Side-chain replacements at a nanobody interface with a pyrophosphokinase

The target was 2-amino-4-hydroxy-6-hydroxymethyldihydropteridine pyrophosphokinase from Nitrospinaceae.

Target sequence: MPETIFIGLGSNLKQPAHNLYTAFVALSKIEGMYSPLLSPLYKTSPFGVQDQPDFINAIAQFQTTLEPRTVLNALLDIEIKMGRVRKEKWGPRLIDLDLLFFGDQTIDEDGLKVPHPGIAERDFVLIPMMDIAPDWIHPTYAKSISELVTQLDGTSTINRIESDR

Starting nanobody binder, numbered sequentially along the chain: QVQLQESGGGSVQPGGSLTLSCAASGYSYRITLQGWFRQAPGKENEGVAAIDENGDSKTYADSVKGRFTISRDNAKDTVYLRMNSLKPEDTAIYYCASIERLPGSGVFALYWGQGTQVTVSS

Predicted complex (target, then binder):
Amino acid sequence: MPETIFIGLGSNLKQPAHNLYTAFVALSKIEGMYSPLLSPLYKTSPFGVQDQPDFINAIAQFQTTLEPRTVLNALLDIEIKMGRVRKEKWGPRLIDLDLLFFGDQTIDEDGLKVPHPGIAERDFVLIPMMDIAPDWIHPTYAKSISELVTQLDGTSTINRIESDR
Amino acid sequence: QVQLQESGGGSVQPGGSLTLSCAASGYSYRITLQGWFRQAPGKENEGVAAIDENGDSKTYADSVKGRFTISRDNAKDTVYLRMNSLKPEDTAIYYCASIERLPGSGVFALYWGQGTQVTVSS
Repeated sequence: MPETIFIGLGSNLKQPAHNLYTAFVALSKIEGMYSPLLSPLYKTSPFGVQDQPDFINAIAQFQTTLEPRTVLNALLDIEIKMGRVRKEKWGPRLIDLDLLFFGDQTIDEDGLKVPHPGIAERDFVLIPMMDIAPDWIHPTYAKSISELVTQLDGTSTINRIESDR
Repeated sequence: QVQLQESGGGSVQPGGSLTLSCAASGYSYRITLQGWFRQAPGKENEGVAAIDENGDSKTYADSVKGRFTISRDNAKDTVYLRMNSLKPEDTAIYYCASIERLPGSGVFALYWGQGTQVTVSS
């Protein structure tokens, strides 16, 4: 049975918006991943971080017939193929892809945690999720995305990027 | 419903040139991002080039930089990929992909063309 899943996309290197679109299209070509939707893109300026460019974030939604571990491995493969700015072992990646939700499942295995930890505190997940699935229920908290948004602190800055620029 | 039609594929010798076209129709907004992807036999999809709505932001895969040029004609709702100095490793089915902003929500929908074959052979 197909499951609705959500994947977080983030980039702050080179051409971040292009990186997100490239990753989104790559995800769409995976056999067993259907009905792609991508939220609007958002720019975040992490408070107190002086040495990093702003992040561009978005949420992708799919229907999938794949197992959670298979999806996770596909995300990691795309991150590797898109590469890093430097060849350092811990150097920044061009794209970060996170498996956020996998239907209503709760999974806590080595290297696979679903729902992704910390969603309830992350404006760069919750705000874009409002555009795509505001009524989606976080299975751990039994709360909708819209309810979780009301619990965010007011200190973050996140801005929707319009399509024209 | 958005439809994408590729054209311009064919066979050429190494060093040759081709221009691919991707014509879009049936959308309610302008196409926000359009790009070309390719799949060679037995290989995974590779992003080749992308262009934003106004043509201001263009990106290319490292493997094609300096050889391929993406452009768009918004009056014709068409995106072009000019491919110069073609190599045998450029042989693939080339797909146009478009991301359209949906009205109201601002969510993006993804559309694919049917693909056009490019063959570079000695």

All structures and binding outcomes described here were computed predictions, not measurements.

In the first round, F108D and L110I in CDR3 were predicted to loosen the binder's hold greatly. Phe108 had lain against target Leu38, Ser39 and Pro40, and Leu110 against target Phe24, Val25 and Pro36. The variant could not be placed reliably. A charge on this largely nonpolar surface was a plausible cause, although the two replacements were not separated.

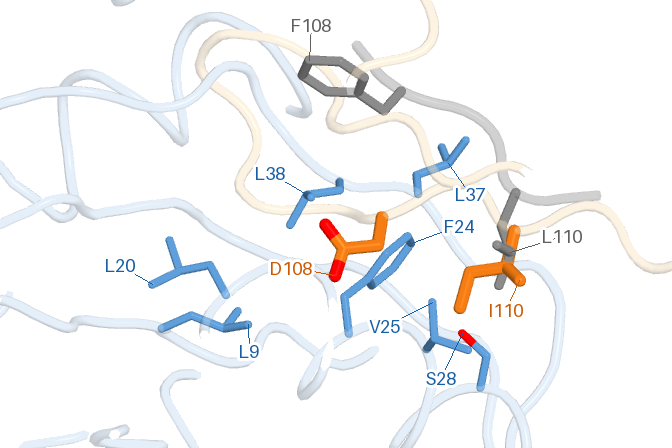
F108D and L110I overlaid on the earlier pose near target Phe24, Val25 and Leu38, with old side chains gray, new ones orange and target residues blue. Dashes in these pictures mark polar contacts in a single prediction; the description keeps to bonds found in a majority of the models.

The L110G variant was expected to bind more weakly than the incumbent, still the starting design. Glycine removed the side chain that had covered target Phe24, Val25 and Pro36, and no dependable pose emerged. This hydrophobic patch probably needed a nonpolar partner.

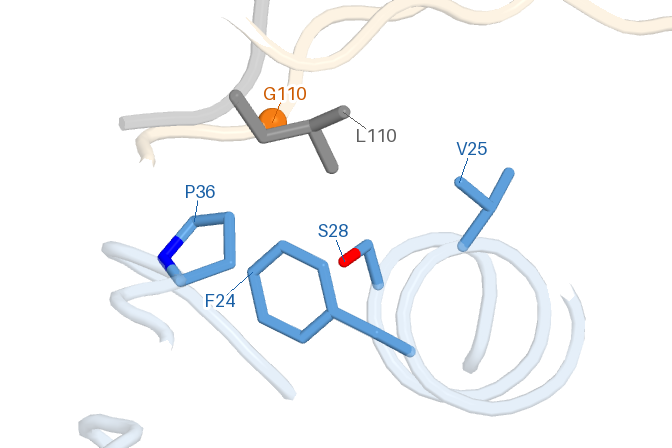
L110G beside target Phe24, Val25, Ser28 and Pro36.

The predicted effect of F108H on binding was strongly favorable, and the variant became the incumbent. Histidine kept the main-chain hydrogen bond with target Leu38 and the packing against Leu38 and Pro40. It also met target Tyr21, hydrogen bonding to it and to the backbone of Leu38 and Ser39. A flat ring bearing nitrogens seemed to satisfy polar groups that phenylalanine could not. Elsewhere, binder Thr32, Phe37 and Ser57 gained contacts with target Tyr21, Ala26 and Gln15, respectively.

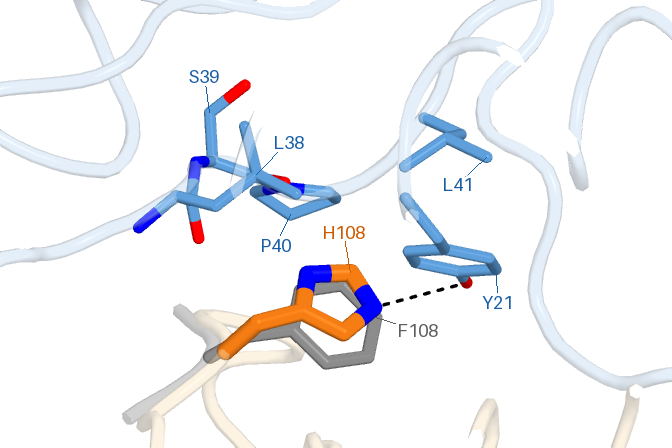
F108H among target Tyr21, Leu38, Ser39 and Pro40.

With H108I, the modelled hold loosened sharply, and the binder's placement became uncertain. Isoleucine offered neither a ring nor side-chain hydrogen bonds to target Tyr21 and the nearby backbone, suggesting that hydrophobic bulk alone did not suit this site.

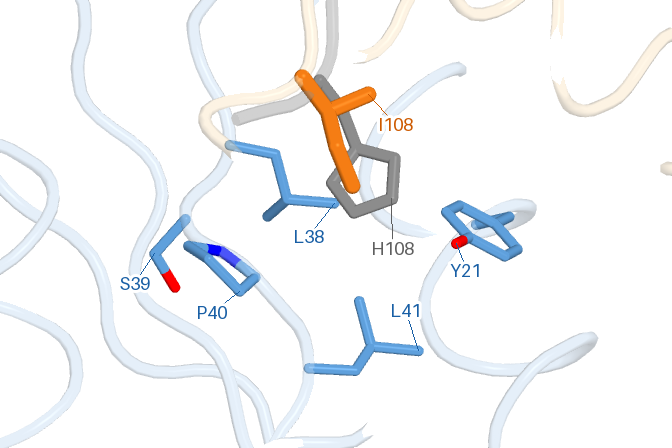
H108I beside target Tyr21, Leu38, Ser39 and Pro40.

The T59I variant, altered in CDR2, was expected to bind far more weakly than the incumbent. Thr59 had both touched target His18 and hydrogen bonded to it. Isoleucine, lacking a hydroxyl, preserved only the packing, and binder Val107 also lost contact with target Ile132.

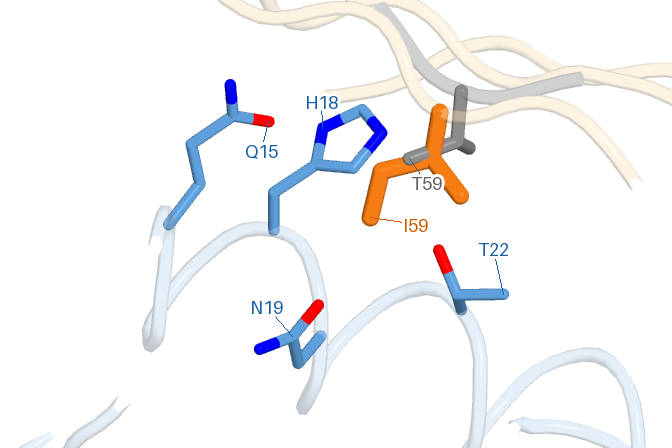
T59I near target Gln15, His18, Asn19 and Thr22.

For T59N, the computed effect on binding was unfavorable, though less so. Asparagine also rested against target His18 without forming the hydrogen bond. Together, the two replacements implied that the placement of the threonine hydroxyl mattered more than polarity in general.

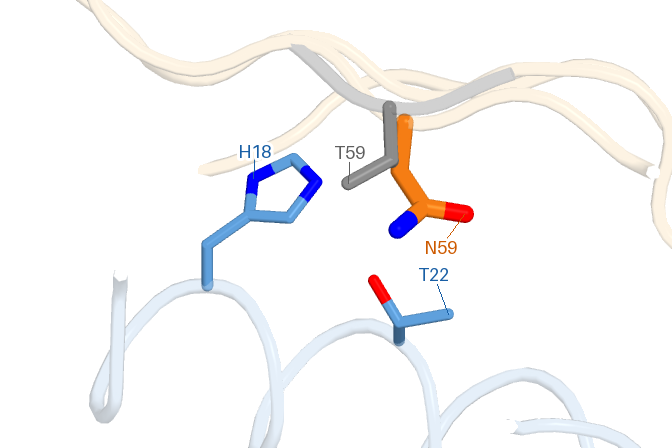
T59N with target His18 and Thr22.

With V107F in CDR3, the predicted hold weakened greatly. Valine had fitted against target Leu37 and Ile132, whereas phenylalanine kept Leu37 but exchanged Ile132 for Ser39, Pro40 and Asp131. The binder shifted, losing salt bridges from its Glu44 to target Lys81 and from its Arg101 to target Glu162. The ring was probably too large for the original arrangement.

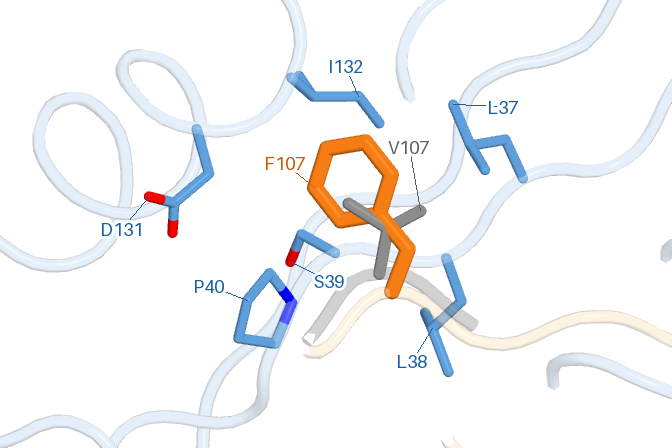
V107F among target Leu37, Ser39, Pro40, Asp131 and Ile132.

The A50E variant was predicted to bind much more weakly than the incumbent. This CDR2 alanine had only grazed target His18 and Thr22, and glutamate made similarly marginal contact with His18 and Tyr21. Although binder Glu44 gained packing against target Lys81, binder Thr59 lost its hydrogen bond to target His18, and binder Phe37 and Ser57 lost contacts too. The longer, charged side chain apparently disturbed its neighbors.

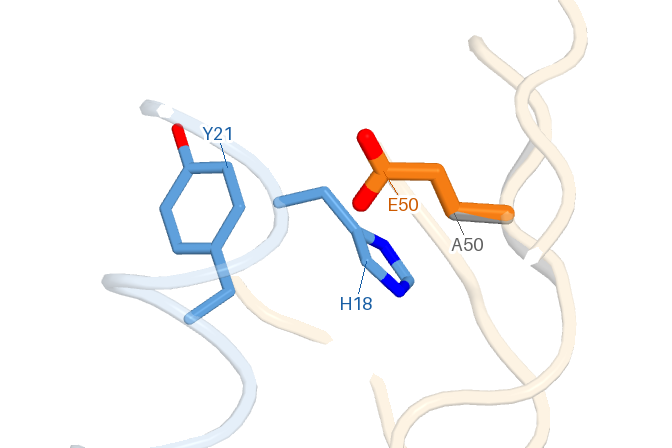
A50E near target His18 and Tyr21, with the old binder overlaid on the new pose.

The CDR1 replacement T32V had a favorable predicted effect on binding and joined His108 in the incumbent. Both threonine and valine lay against target Tyr21, so exchanging a hydroxyl for a methyl group may have given that ring a better nonpolar partner. Binder His108 also reached target Leu41, and binder Glu44 no longer sat near the like charge of target Asp77.

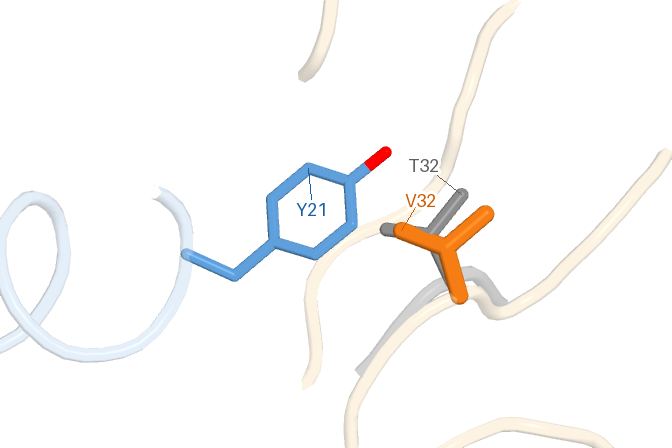
T32V beside target Tyr21.

With V107R, the computed hold loosened markedly. Arginine retained valine's contacts with target Leu37 and Ile132 and added a hydrogen bond to the backbone of Asp131, while binder Asn45 gained one to the backbone of target Lys29. These contacts did not explain the loss, although confining a charge beside hydrophobic residues may have been costly.

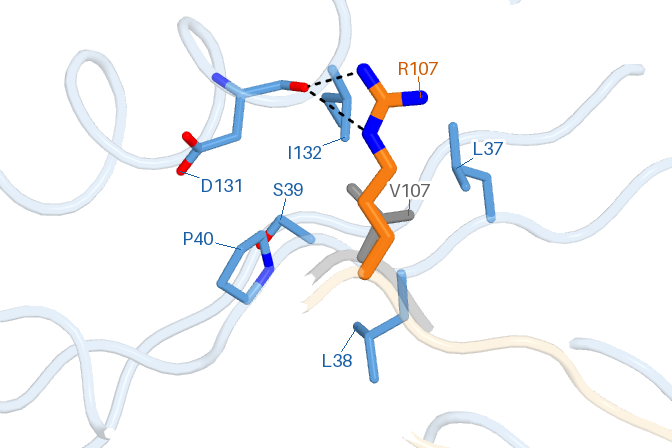
V107R near target Leu37, Asp131 and Ile132.

The variant combining L33H in CDR1 with S57I in CDR2 was expected to bind more strongly than the incumbent, and both replacements were carried forward. His33 kept leucine's contacts with target His18 and Tyr21 and added Thr22. Ile57 met target Gln15 and His18 as serine had, but with more nonpolar surface. Binder Phe37 and Asn45 also gained contacts with target Lys29. Neither replacement could be credited alone.

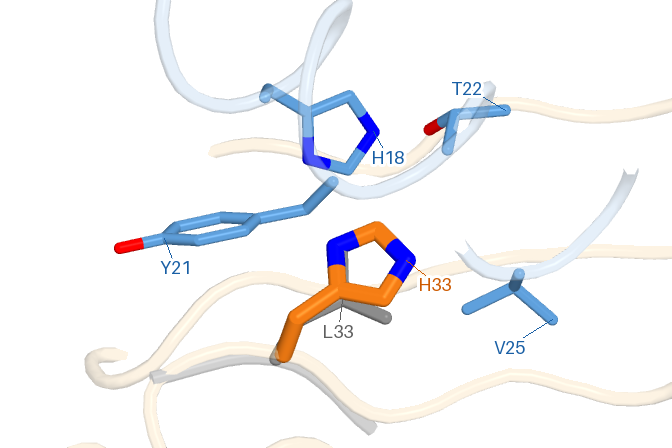
L33H among target His18, Tyr21, Thr22 and Val25.

The joint effect of R101L and G106K in CDR3 was predicted to be strongly unfavorable for binding. Arg101 had hydrogen bonded to the backbone of target Ile161 despite lying near the like charge of Arg160, while Gly106 had skimmed target Ser39, Pro40 and Arg160. The variant yielded no trustworthy pose. Leucine could not supply that bond, and lysine may have brought crowding or repulsion, but their contributions remained unresolved.

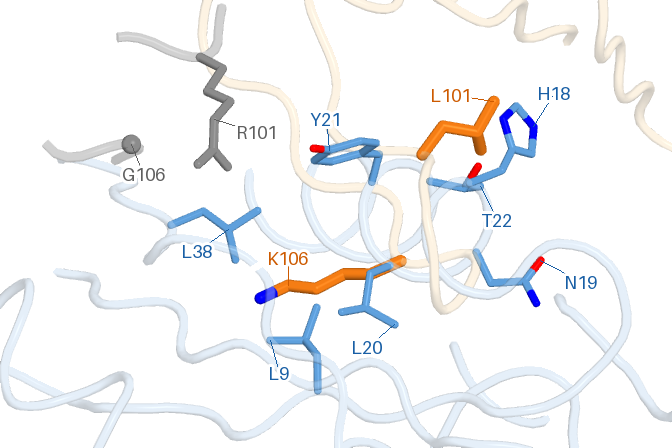
R101L and G106K overlaid on the earlier pose, with target His18, Tyr21, Thr22 and Leu38.

With L110V, the modelled hold was essentially unchanged, and the incumbent kept leucine. Valine maintained contact with target Phe24 and Pro36 but not Val25. Binder Trp112 gained a hydrogen bond to target Ser28, while binder Phe37 parted from target Lys29. A smaller hydrophobic side chain thus appeared adequate.

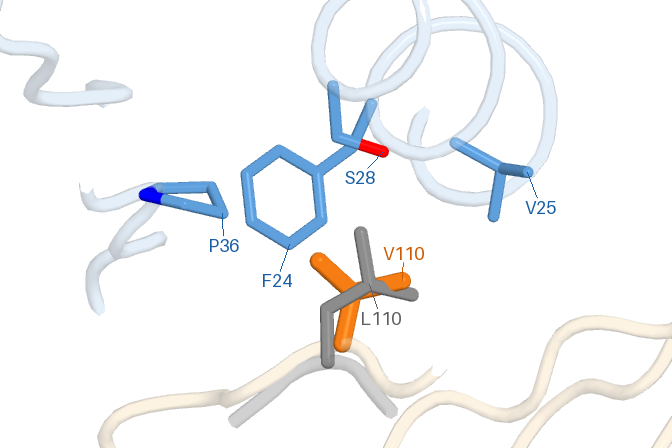
L110V beside target Phe24, Val25, Ser28 and Pro36.

The variant carrying V107I and L110G was expected to bind less well than the incumbent. Ile107 kept target Ile132 but lost Leu37, and Gly110 retained only a glancing contact with target Phe24. Binder Phe37 and Asn45 also lost contacts with target Lys29. Because L110G had already been unfavorable alone in the starting design, the effect of V107I remained uncertain.

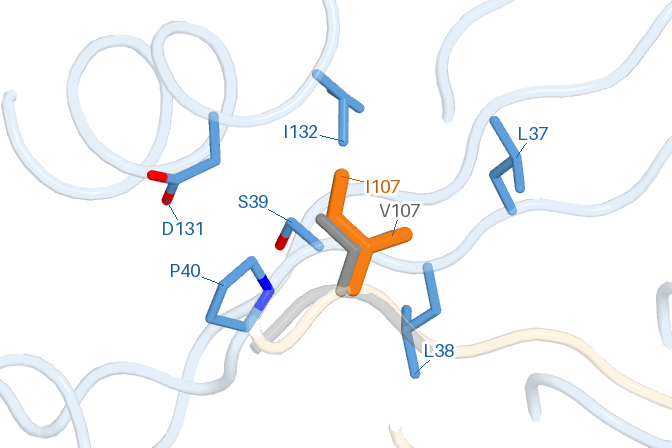
V107I near target Leu37, Asp131 and Ile132.

For H33S, the predicted effect on binding was unfavorable. Serine still touched target Tyr21 but no longer reached His18 or Thr22. Leucine and histidine had both spanned target His18 and Tyr21, suggesting that this position benefited from a larger side chain.

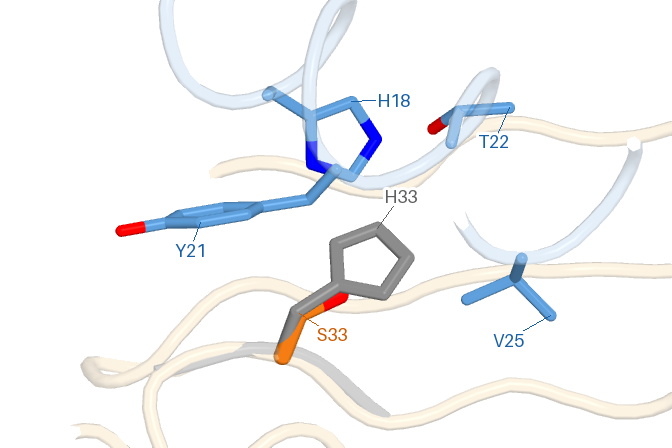
H33S with target His18, Tyr21, Thr22 and Val25.

The best design overall carried T32V, L33H, S57I and F108H. Its interface was modelled with confidence, and it was predicted to bind far better than the starting design.

Final sequence: QVQLQESGGGSVQPGGSLTLSCAASGYSYRIVHQGWFRQAPGKENEGVAAIDENGDIKTYADSVKGRFTISRDNAKDTVYLRMNSLKPEDTAIYYCASIERLPGSGVHALYWGQGTQVTVSS

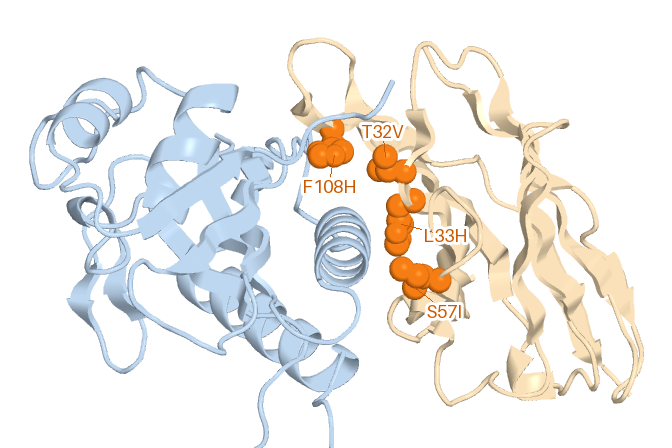
The final complex, with the target pale blue, the binder pale orange and the side chains changed by T32V, L33H, S57I and F108H as orange spheres.

Taken together, the predictions favored a binder that covered the target helix from His18 to Lys29 and the loop from Pro36 to Leu41. Histidine at binder position 108 linked the two through packing and hydrogen bonds and gave the clearest gain. Around it, the preferred residues were a compact valine at 107, leucine or valine at 110, valine at 32 against target Tyr21, and threonine at 59 for its hydrogen bond to target His18. Histidine at 33 and isoleucine at 57 were favored as a pair. Binder Phe37, Ile99 and Trp112 supplied further packing along the helix but were never varied.

The predictions argued against phenylalanine or arginine at 107, isoleucine at 108, glutamate at 50, loss of the hydroxyl at 59, very small residues at 33 or 110, and leucine at 101 combined with lysine at 106. This surface appeared to prefer closely fitted nonpolar side chains and well-placed, uncharged hydrogen-bonding groups over added charge.